Designing a minibinder for a Granulicella mallensis condensation domain-containing protein

The binder covers a surface made of an exposed strand edge and the helices and loops around it. That surface belongs to the target, a condensation domain-containing protein from Granulicella mallensis.

Target sequence: MQQSAEKSIWIGMAAVKPRPGSETLSGSVSGAFVNVLTWASDSFEFREKAKELMDYLALDLIGVEDEEPLSERQKTGDMEPDITQIALEMKDNLRSIRYTTFHTWTETNA

Starting binder, 69 residues: MEIEVTRLDPEYVLVRVRDRGREYRFVLRLAAYERIRERIAAAPNPRELFRLLMRVAGPPPDSSSNRFQ

The predicted pose of the binder on its target:
Amino acid sequence: MQQSAEKSIWIGMAAVKPRPGSETLSGSVSGAFVNVLTWASDSFEFREKAKELMDYLALDLIGVEDEEPLSERQKTGDMEPDITQIALEMKDNLRSIRYTTFHTWTETNA
Amino acid sequence: MEIEVTRLDPEYVLVRVRDRGREYRFVLRLAAYERIRERIAAAPNPRELFRLLMRVAGPPPDSSSNRFQ
Repeated sequence: MQQSAEKSIWIGMAAVKPRPGSETLSGSVSGAFVNVLTWASDSFEFREKAKELMDYLALDLIGVEDEEPLSERQKTGDMEPDITQIALEMKDNLRSIRYTTFHTWTETNA
Repeated sequence: MEIEVTRLDPEYVLVRVRDRGREYRFVLRLAAYERIRERIAAAPNPRELFRLLMRVAGPPPDSSSNRFQ
């Protein structure tokens, strides 16, 4: 019996749209990109947990891209310092799912 | 694809991308923008541009909405 399942913190980009009643995004925005962090063993688990998060936030998940272990992301470039702090806070809770600021878009009418 | 960059304050810039009837808004630290400015200009399409921007995008100074368990 292995003493633990192998998981690591992953980061990825989610694209979302607000559902009616969402308090996370203003009703005036058409969608947003957001970085999600969660413990996962692969990209399938990452995407499942991203979906759980967005359901909780009353957002429709319309895409996930660029997901990878955070340790890989750290090797290849500067990360925003707040990402490092978020990951530190996640170390004690393997069920934690975290997210950053939403970067929004609007439709430029018709 | 049109890209406009506006300084918000001494530390942050707003990158606005207009593409196919949408305007996307990304907040970056000025230092991050300066590091990738040429890569922004060279991005071959909006998808690659958004991936680049999201890898370096910084949250606003007060981003407390990032908790869910």

Every structure and outcome here comes from computation, with no assay behind it. Each candidate is compared with the baseline, the best design so far. Target residues are labelled as such, and all others are the binder's.

Candidate 1. Ala57 rests on target His103, while Phe68 lies against target Leu53, Tyr56 and Ile97. What happens to binding with Ala57 to Thr and Phe68 to Lys? Result: It is predicted to go down. Thr57 adds a hydrogen bond to target Asn35, but Lys68 gives up the hydrophobic patch and a backbone bond to target Ile97, probably the greater cost.

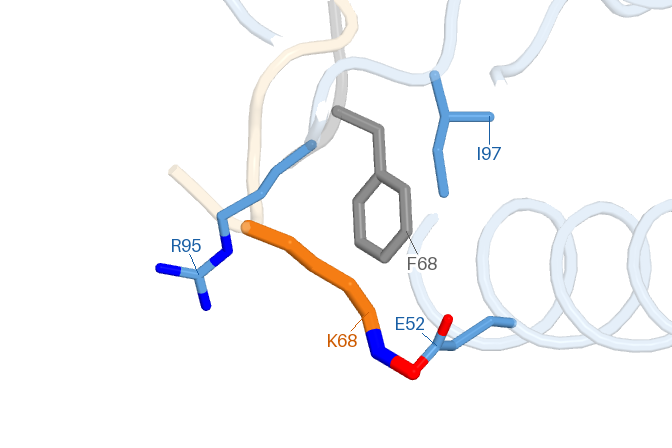
Phe68 to Lys near target Glu52, Arg95 and Ile97, with the old binder overlaid on the new pose, the old side chain gray, the new orange and target residues blue. These views use one predicted model apiece and draw its polar contacts as dashes; the description keeps to bonds found in a majority of the models.

Candidate 2. Loop residue Pro60 touches target Thr101, and Ser63 has no lasting partner. Can I order Pro60 to Asp with Ser63 to Glu without losing binding? Result: Yes, predicted binding holds steady. Asp60 only grazes target Thr101 and Glu63 stays free, suggesting that the proline's contact is dispensable.

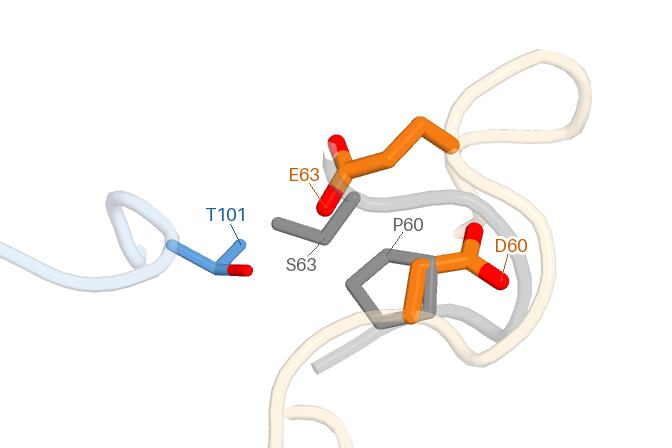
Pro60 to Asp and Ser63 to Glu with target Thr101, the old binder overlaid on the new pose.

Candidate 3. Is Pro60 to Asp, beside target Thr101, harmful or helpful when paired with a swap of the unengaged Ser63 to Ala? Result: Neither, by prediction. Asp60 again makes little contact and Ala63 none, so side-chain charge at 63 seems unimportant.

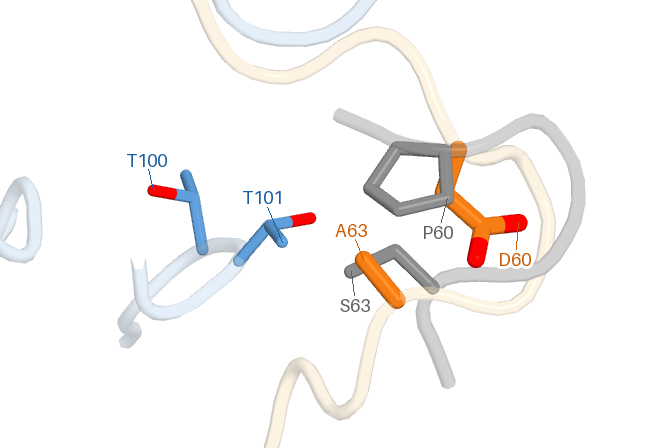
Pro60 to Asp and Ser63 to Ala with target Thr100 and Thr101.

Candidate 4. Phe26, on the third strand, sits against target Phe33 and His103, and Ser65's backbone bonds to target Tyr99. What happens with Phe26 to Leu and Ser65 to Glu? Result: Predicted binding falls sharply. Glu65 gains a salt bridge to target Arg98, but Leu26 hardly reaches target His103, and Val27 loses its backbone bond to that histidine. The aromatic ring may help seat the strand.

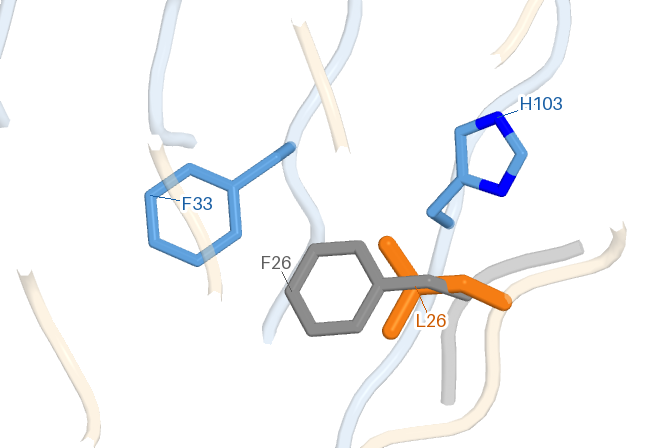
Phe26 to Leu with target Phe33 and His103.

Candidate 5. Arg35, in the first helix, brushes target Asp78, and Arg67 lies against the like-charged target Arg98. Can I safely order Arg35 to Lys with Arg67 to Gln? Result: Yes, binding is expected to hold. Lys35 has no stable contact, and Gln67 still meets target Arg98. Removing that repulsion apparently buys little here.

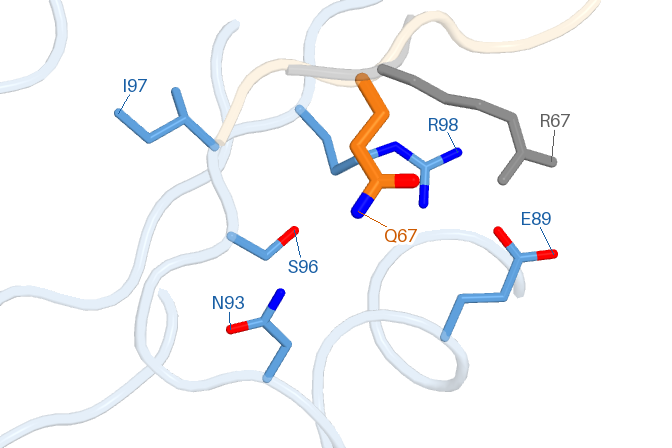
Arg67 to Gln near target Ser96, Ile97 and Arg98.

Candidate 6. Gly21 bonds through its backbone to target Thr108, and Ala57 touches target His103. Is Gly21 to Tyr with Ala57 to His harmful or helpful? Result: Very harmful, by prediction. Tyr21 keeps the bonds and His57 reaches target Asn35, Ile83 and Thr100, but Phe26 leaves target Phe33 and Val27 loses its bond to target His103. Added bulk may displace the strand, though neither swap is isolated.

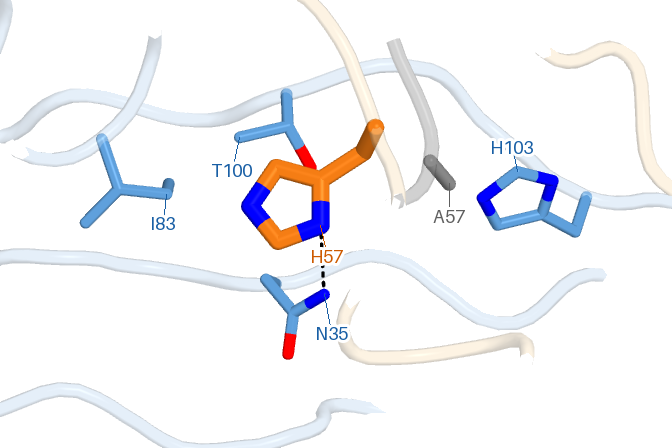
Ala57 to His with target Asn35, Ile83, Thr100 and His103, the old binder overlaid on the new pose.

Candidate 7. Arg67 adjoins target Arg98, and Phe68 covers target Leu53, Tyr56 and Ile97. What happens with Arg67 to Glu and Phe68 to Tyr? Result: Predicted binding goes up, and both swaps enter the baseline. Glu67 hydrogen-bonds to target Ser96 and sets an opposite charge beside target Arg98. Tyr68 keeps the ring's contacts and adds a hydrogen bond to target Glu52, presumably through its hydroxyl. Either swap could supply the gain.

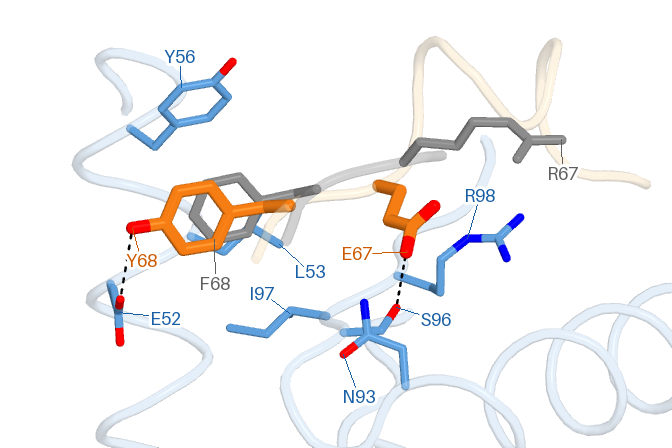
Arg67 to Glu and Phe68 to Tyr with target Glu52, Leu53, Tyr56, Ser96, Ile97 and Arg98.

Candidate 8. Pro60 now rests on target Thr100, and Ser65's backbone bonds to target Tyr99. Can I order Pro60 to Gly with Ser65 to Ala without losing binding? Result: Yes, binding is predicted to improve, and both swaps join the baseline. Neither new residue makes much contact, but Pro59 settles against target Ile83 and Ile86, and Arg35 pairs with target Glu80. A more flexible loop may let Pro59 reach those hydrophobic side chains.

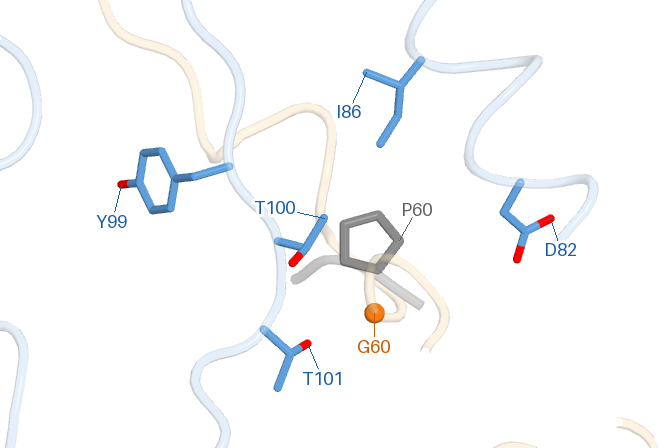
Pro60 to Gly near target Asp82, Ile86, Thr100 and Thr101.

Candidate 9. Tyr68 covers the hydrophobic patch and bonds to target Glu52, while Gln69 bonds to target Asn93 and touches target Arg95. Is Tyr68 to Leu with Gln69 to Glu harmful or helpful? Result: Harmful, as modelled. Leu68 stays on the patch without the hydrogen bonds to target Glu52 and Ile97, and Glu69 merely skims target Arg95. Hydrophobic contact alone seems insufficient to anchor the tail as well.

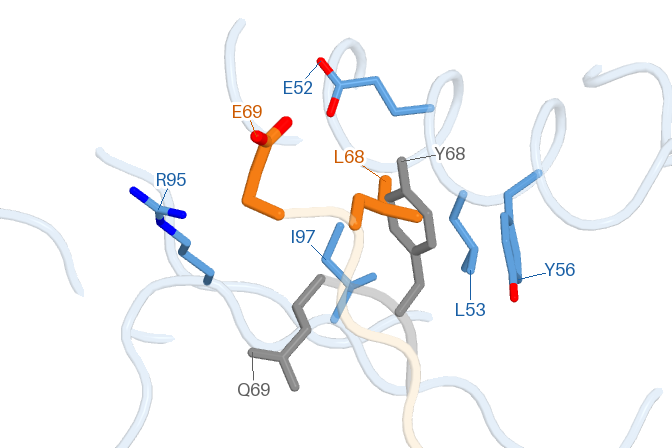
Tyr68 to Leu and Gln69 to Glu with target Glu52, Tyr56, Arg95 and Ile97, the old binder overlaid on the new pose.

Candidate 10. The backbones of Val27 and Ser63 bond to target His103 and Arg98, respectively. What happens with Val27 to Thr and Ser63 to Glu? Result: Predicted binding stays put. Thr27 keeps its backbone bond, while Glu63 bonds to target Thr101 instead, perhaps an even trade.

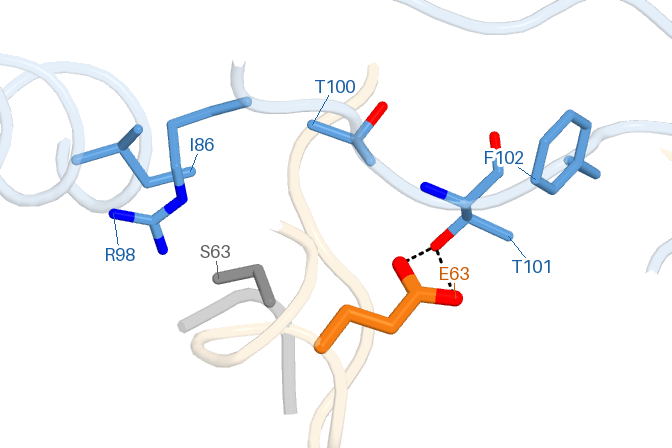
Ser63 to Glu near target Arg98, Thr100 and Thr101.

Candidate 11. Gly60 grazes target Thr101, and Asn66 hydrogen-bonds to target Arg98 and Tyr99. Can I safely order Gly60 to Ser with Asn66 to Pro? Result: No, predicted binding drops. Ser60 bonds to target Thr101, but Pro59 leaves target Ile83 and Ile86. Pro66, with no hydrogen-bond donor, loses the bonds to target Tyr99. Either loss could be responsible.

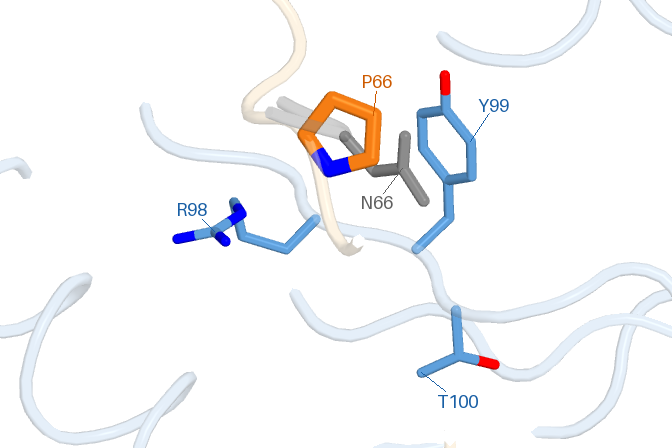
Asn66 to Pro with target Arg98, Tyr99 and Thr100.

Candidate 12. Glu23 pairs backbones with target Thr106, and Gln69 meets target Asn93 and Arg95. Is Glu23 to Leu with Gln69 to Leu harmful or helpful? Result: Neither, as modelled. Leu23 preserves the pairing, while Leu69 makes only faint contact. Gln69 thus seems expendable, which points to position 68 as the problem in candidate 9.

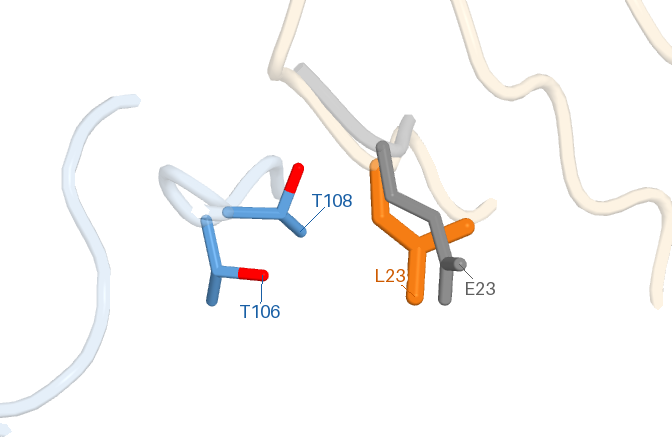
Glu23 to Leu with target Thr106 and Thr108.

Candidate 13. In the second helix, Met54 nestles among target Met13, Phe33, Val34 and His103, and Val56 touches target Asp78. What happens with Met54 to Val and Val56 to Lys? Result: Predicted binding goes down. The shorter Val54 misses target Val34 and His103. Lys56 forms salt bridges with target Asp78 and Glu80, but Arg29 loses its bridge to the latter. The new charge pairs may not repay the lost packing.

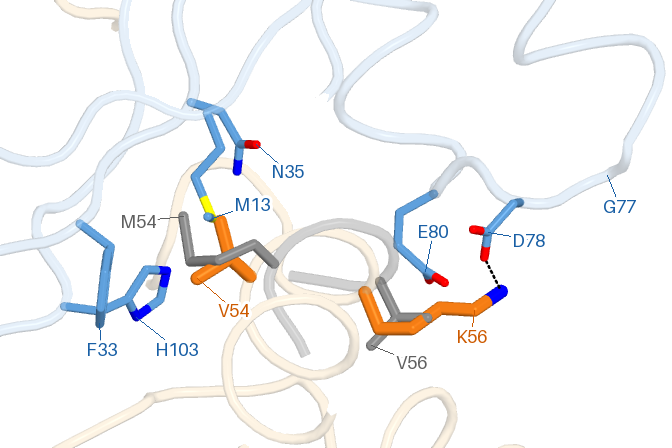
Met54 to Val and Val56 to Lys with target Met13, Phe33, Asp78, Glu80 and His103.

Candidate 14. Phe26 meets target Phe33 and His103, and Gly58 skims target Glu80 and Thr100. Can I order Phe26 to Tyr with Gly58 to Thr without losing binding? Result: No, binding is expected to drop. Tyr26 keeps the ring's partners and Thr58's backbone bonds to target His103, but Pro59 leaves target Ile86. The contacts do not settle the cause.

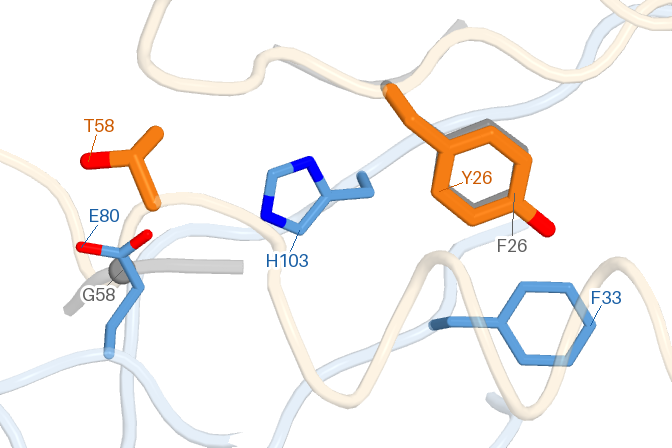
Phe26 to Tyr and Gly58 to Thr with target Phe33, Glu80 and His103.

Candidate 15. Phe26 lies against target Phe33 and His103, while Ala57 now only brushes target Asn35, Glu80 and His103. Is Phe26 to Lys with Ala57 to Tyr harmful or helpful? Result: Very harmful, by prediction. The modelled complex is too uncertain for contacts to be read. A charge among aromatic rings and crowding at 57 are both plausible causes.

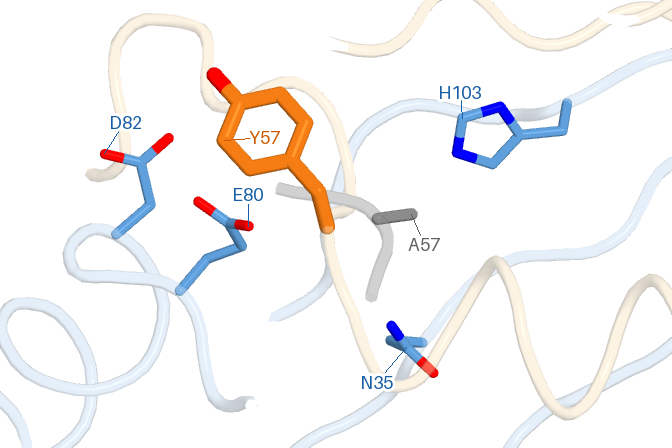
Ala57 to Tyr with target Asn35, Glu80, Asp82 and His103.

Candidate 16. Arg39, in the first helix, forms a salt bridge with target Asp78, and Tyr68 bonds to target Glu52. What happens with Arg39 to Lys and Tyr68 to Phe? Result: Predicted binding declines. Lys39 scarcely reaches its partner, and Phe68 keeps the packing but loses the bond to target Glu52. This fits a useful role for the hydroxyl, although the lost bridge may also count.

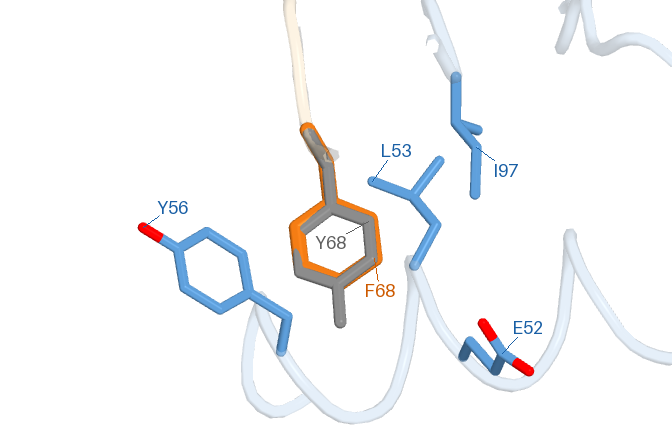
Tyr68 to Phe with target Glu52, Leu53, Tyr56 and Ile97.

Candidate 17. Gly21 bonds to target Thr108, and Arg39 pairs with target Asp78. Can I safely order Gly21 to Leu with Arg39 to Ile? Result: No, predicted binding drops steeply. Leu21 retains only part of the backbone bonding, Ile39 finds no partner, and Arg55 loses its bridge to target Asp66. Lost charge pairing may combine with strain in a loop suited to glycine.

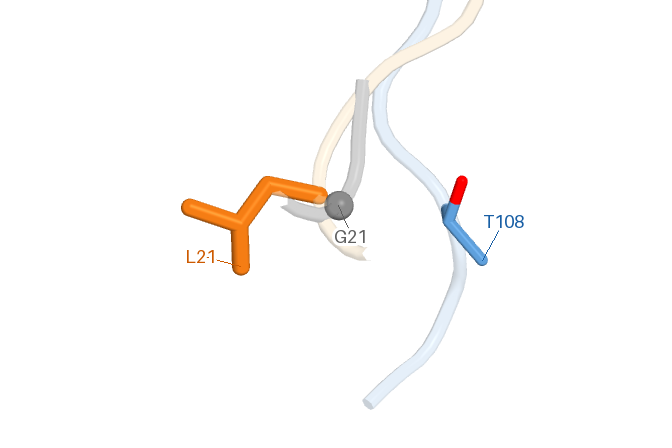
Gly21 to Leu with target Thr108.

Candidate 18. Glu23 pairs backbones with target Thr106, and Arg35 engages target Asp78 and Glu80. Is Glu23 to Lys with Arg35 to Ala harmful or helpful? Result: Neither, by prediction. Lys23 keeps the pairing despite its reversed charge, and Ala35 loses both partners. Arg35's salt bridge therefore probably contributes little to the gain in candidate 8.

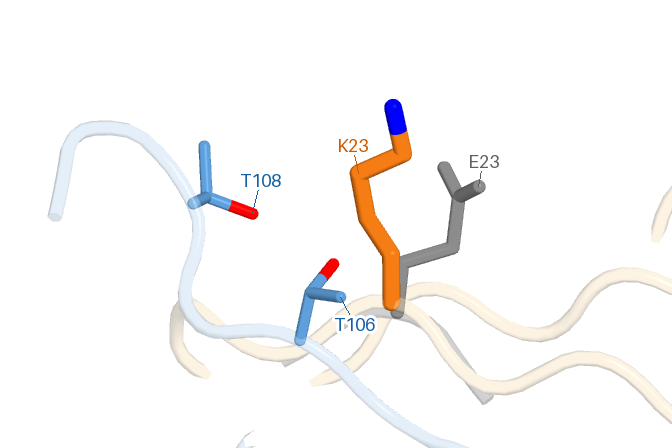
Glu23 to Lys with target Thr106 and Thr108.

Candidate 19. Arg22 lies on target Trp105 and forms a salt bridge with target Glu107, while Arg55 bridges to target Asp66 and Glu68. What happens with Arg22 to Ile and Arg55 to Glu? Result: Predicted binding falls sharply. Ile22 keeps the packing, but these bridges vanish and Glu55 sits near the like-charged target Asp78. Poorer charge matching is the likely reason, with each swap's share unknown.

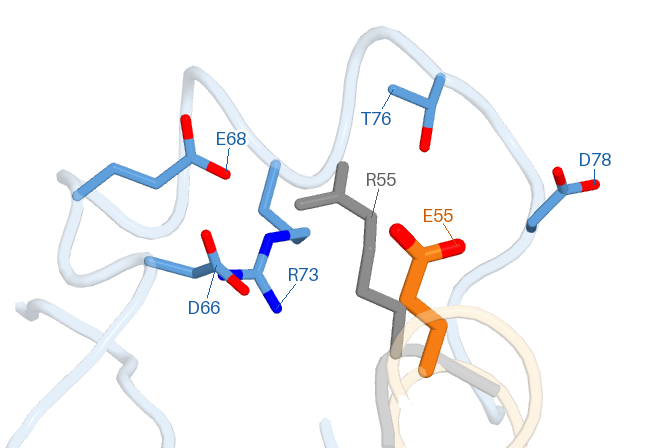
Arg55 to Glu with target Asp66, Glu68, Arg73 and Asp78.

The best design overall is candidate 8, which carries Pro60 to Gly, Ser65 to Ala, Arg67 to Glu and Phe68 to Tyr. It is predicted to bind better than the start, with a confidently modelled interface.

Final binder: MEIEVTRLDPEYVLVRVRDRGREYRFVLRLAAYERIRERIAAAPNPRELFRLLMRVAGPGPDSSANEYQ

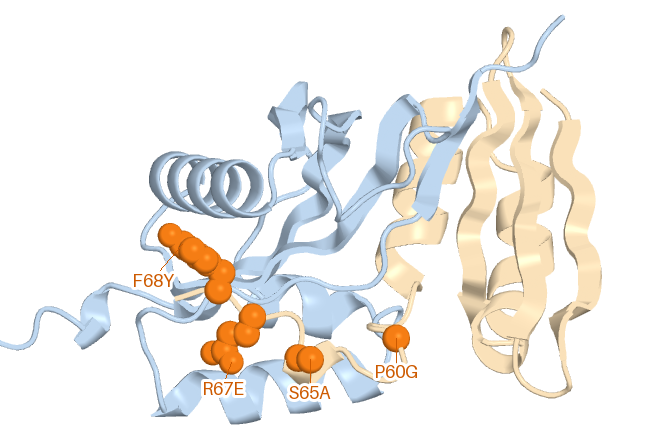
The whole final complex, with the target pale blue, the binder pale orange and side chains that differ from the start as orange spheres.

The predictions favor a binder strand running along target His103 to Thr108. Positions 23 and 27 bond through the backbone and tolerate the swaps tried. Beside them, the favored core has phenylalanine at 26 and a long hydrophobic methionine at 54, both against target Phe33 and His103. Arginines at 22, 39 and 55 match acidic target residues, whereas the one at 35 appears optional.

In the tail, the predictions favor Pro59 against target Ile83 and Ile86, glycine at 60 together with alanine at 65, and a hydrogen-bonding asparagine at 66. Glutamate at 67 suits target Ser96 and Arg98, and tyrosine at 68 both covers the hydrophobic patch and reaches target Glu52. Because the swaps come in pairs, these assignments remain inferences. On that evidence, avoid bulk at 21 and 57, replacing Phe26, shortening Met54, an acid at 55, proline at 66, and losing the ring or hydroxyl at 68.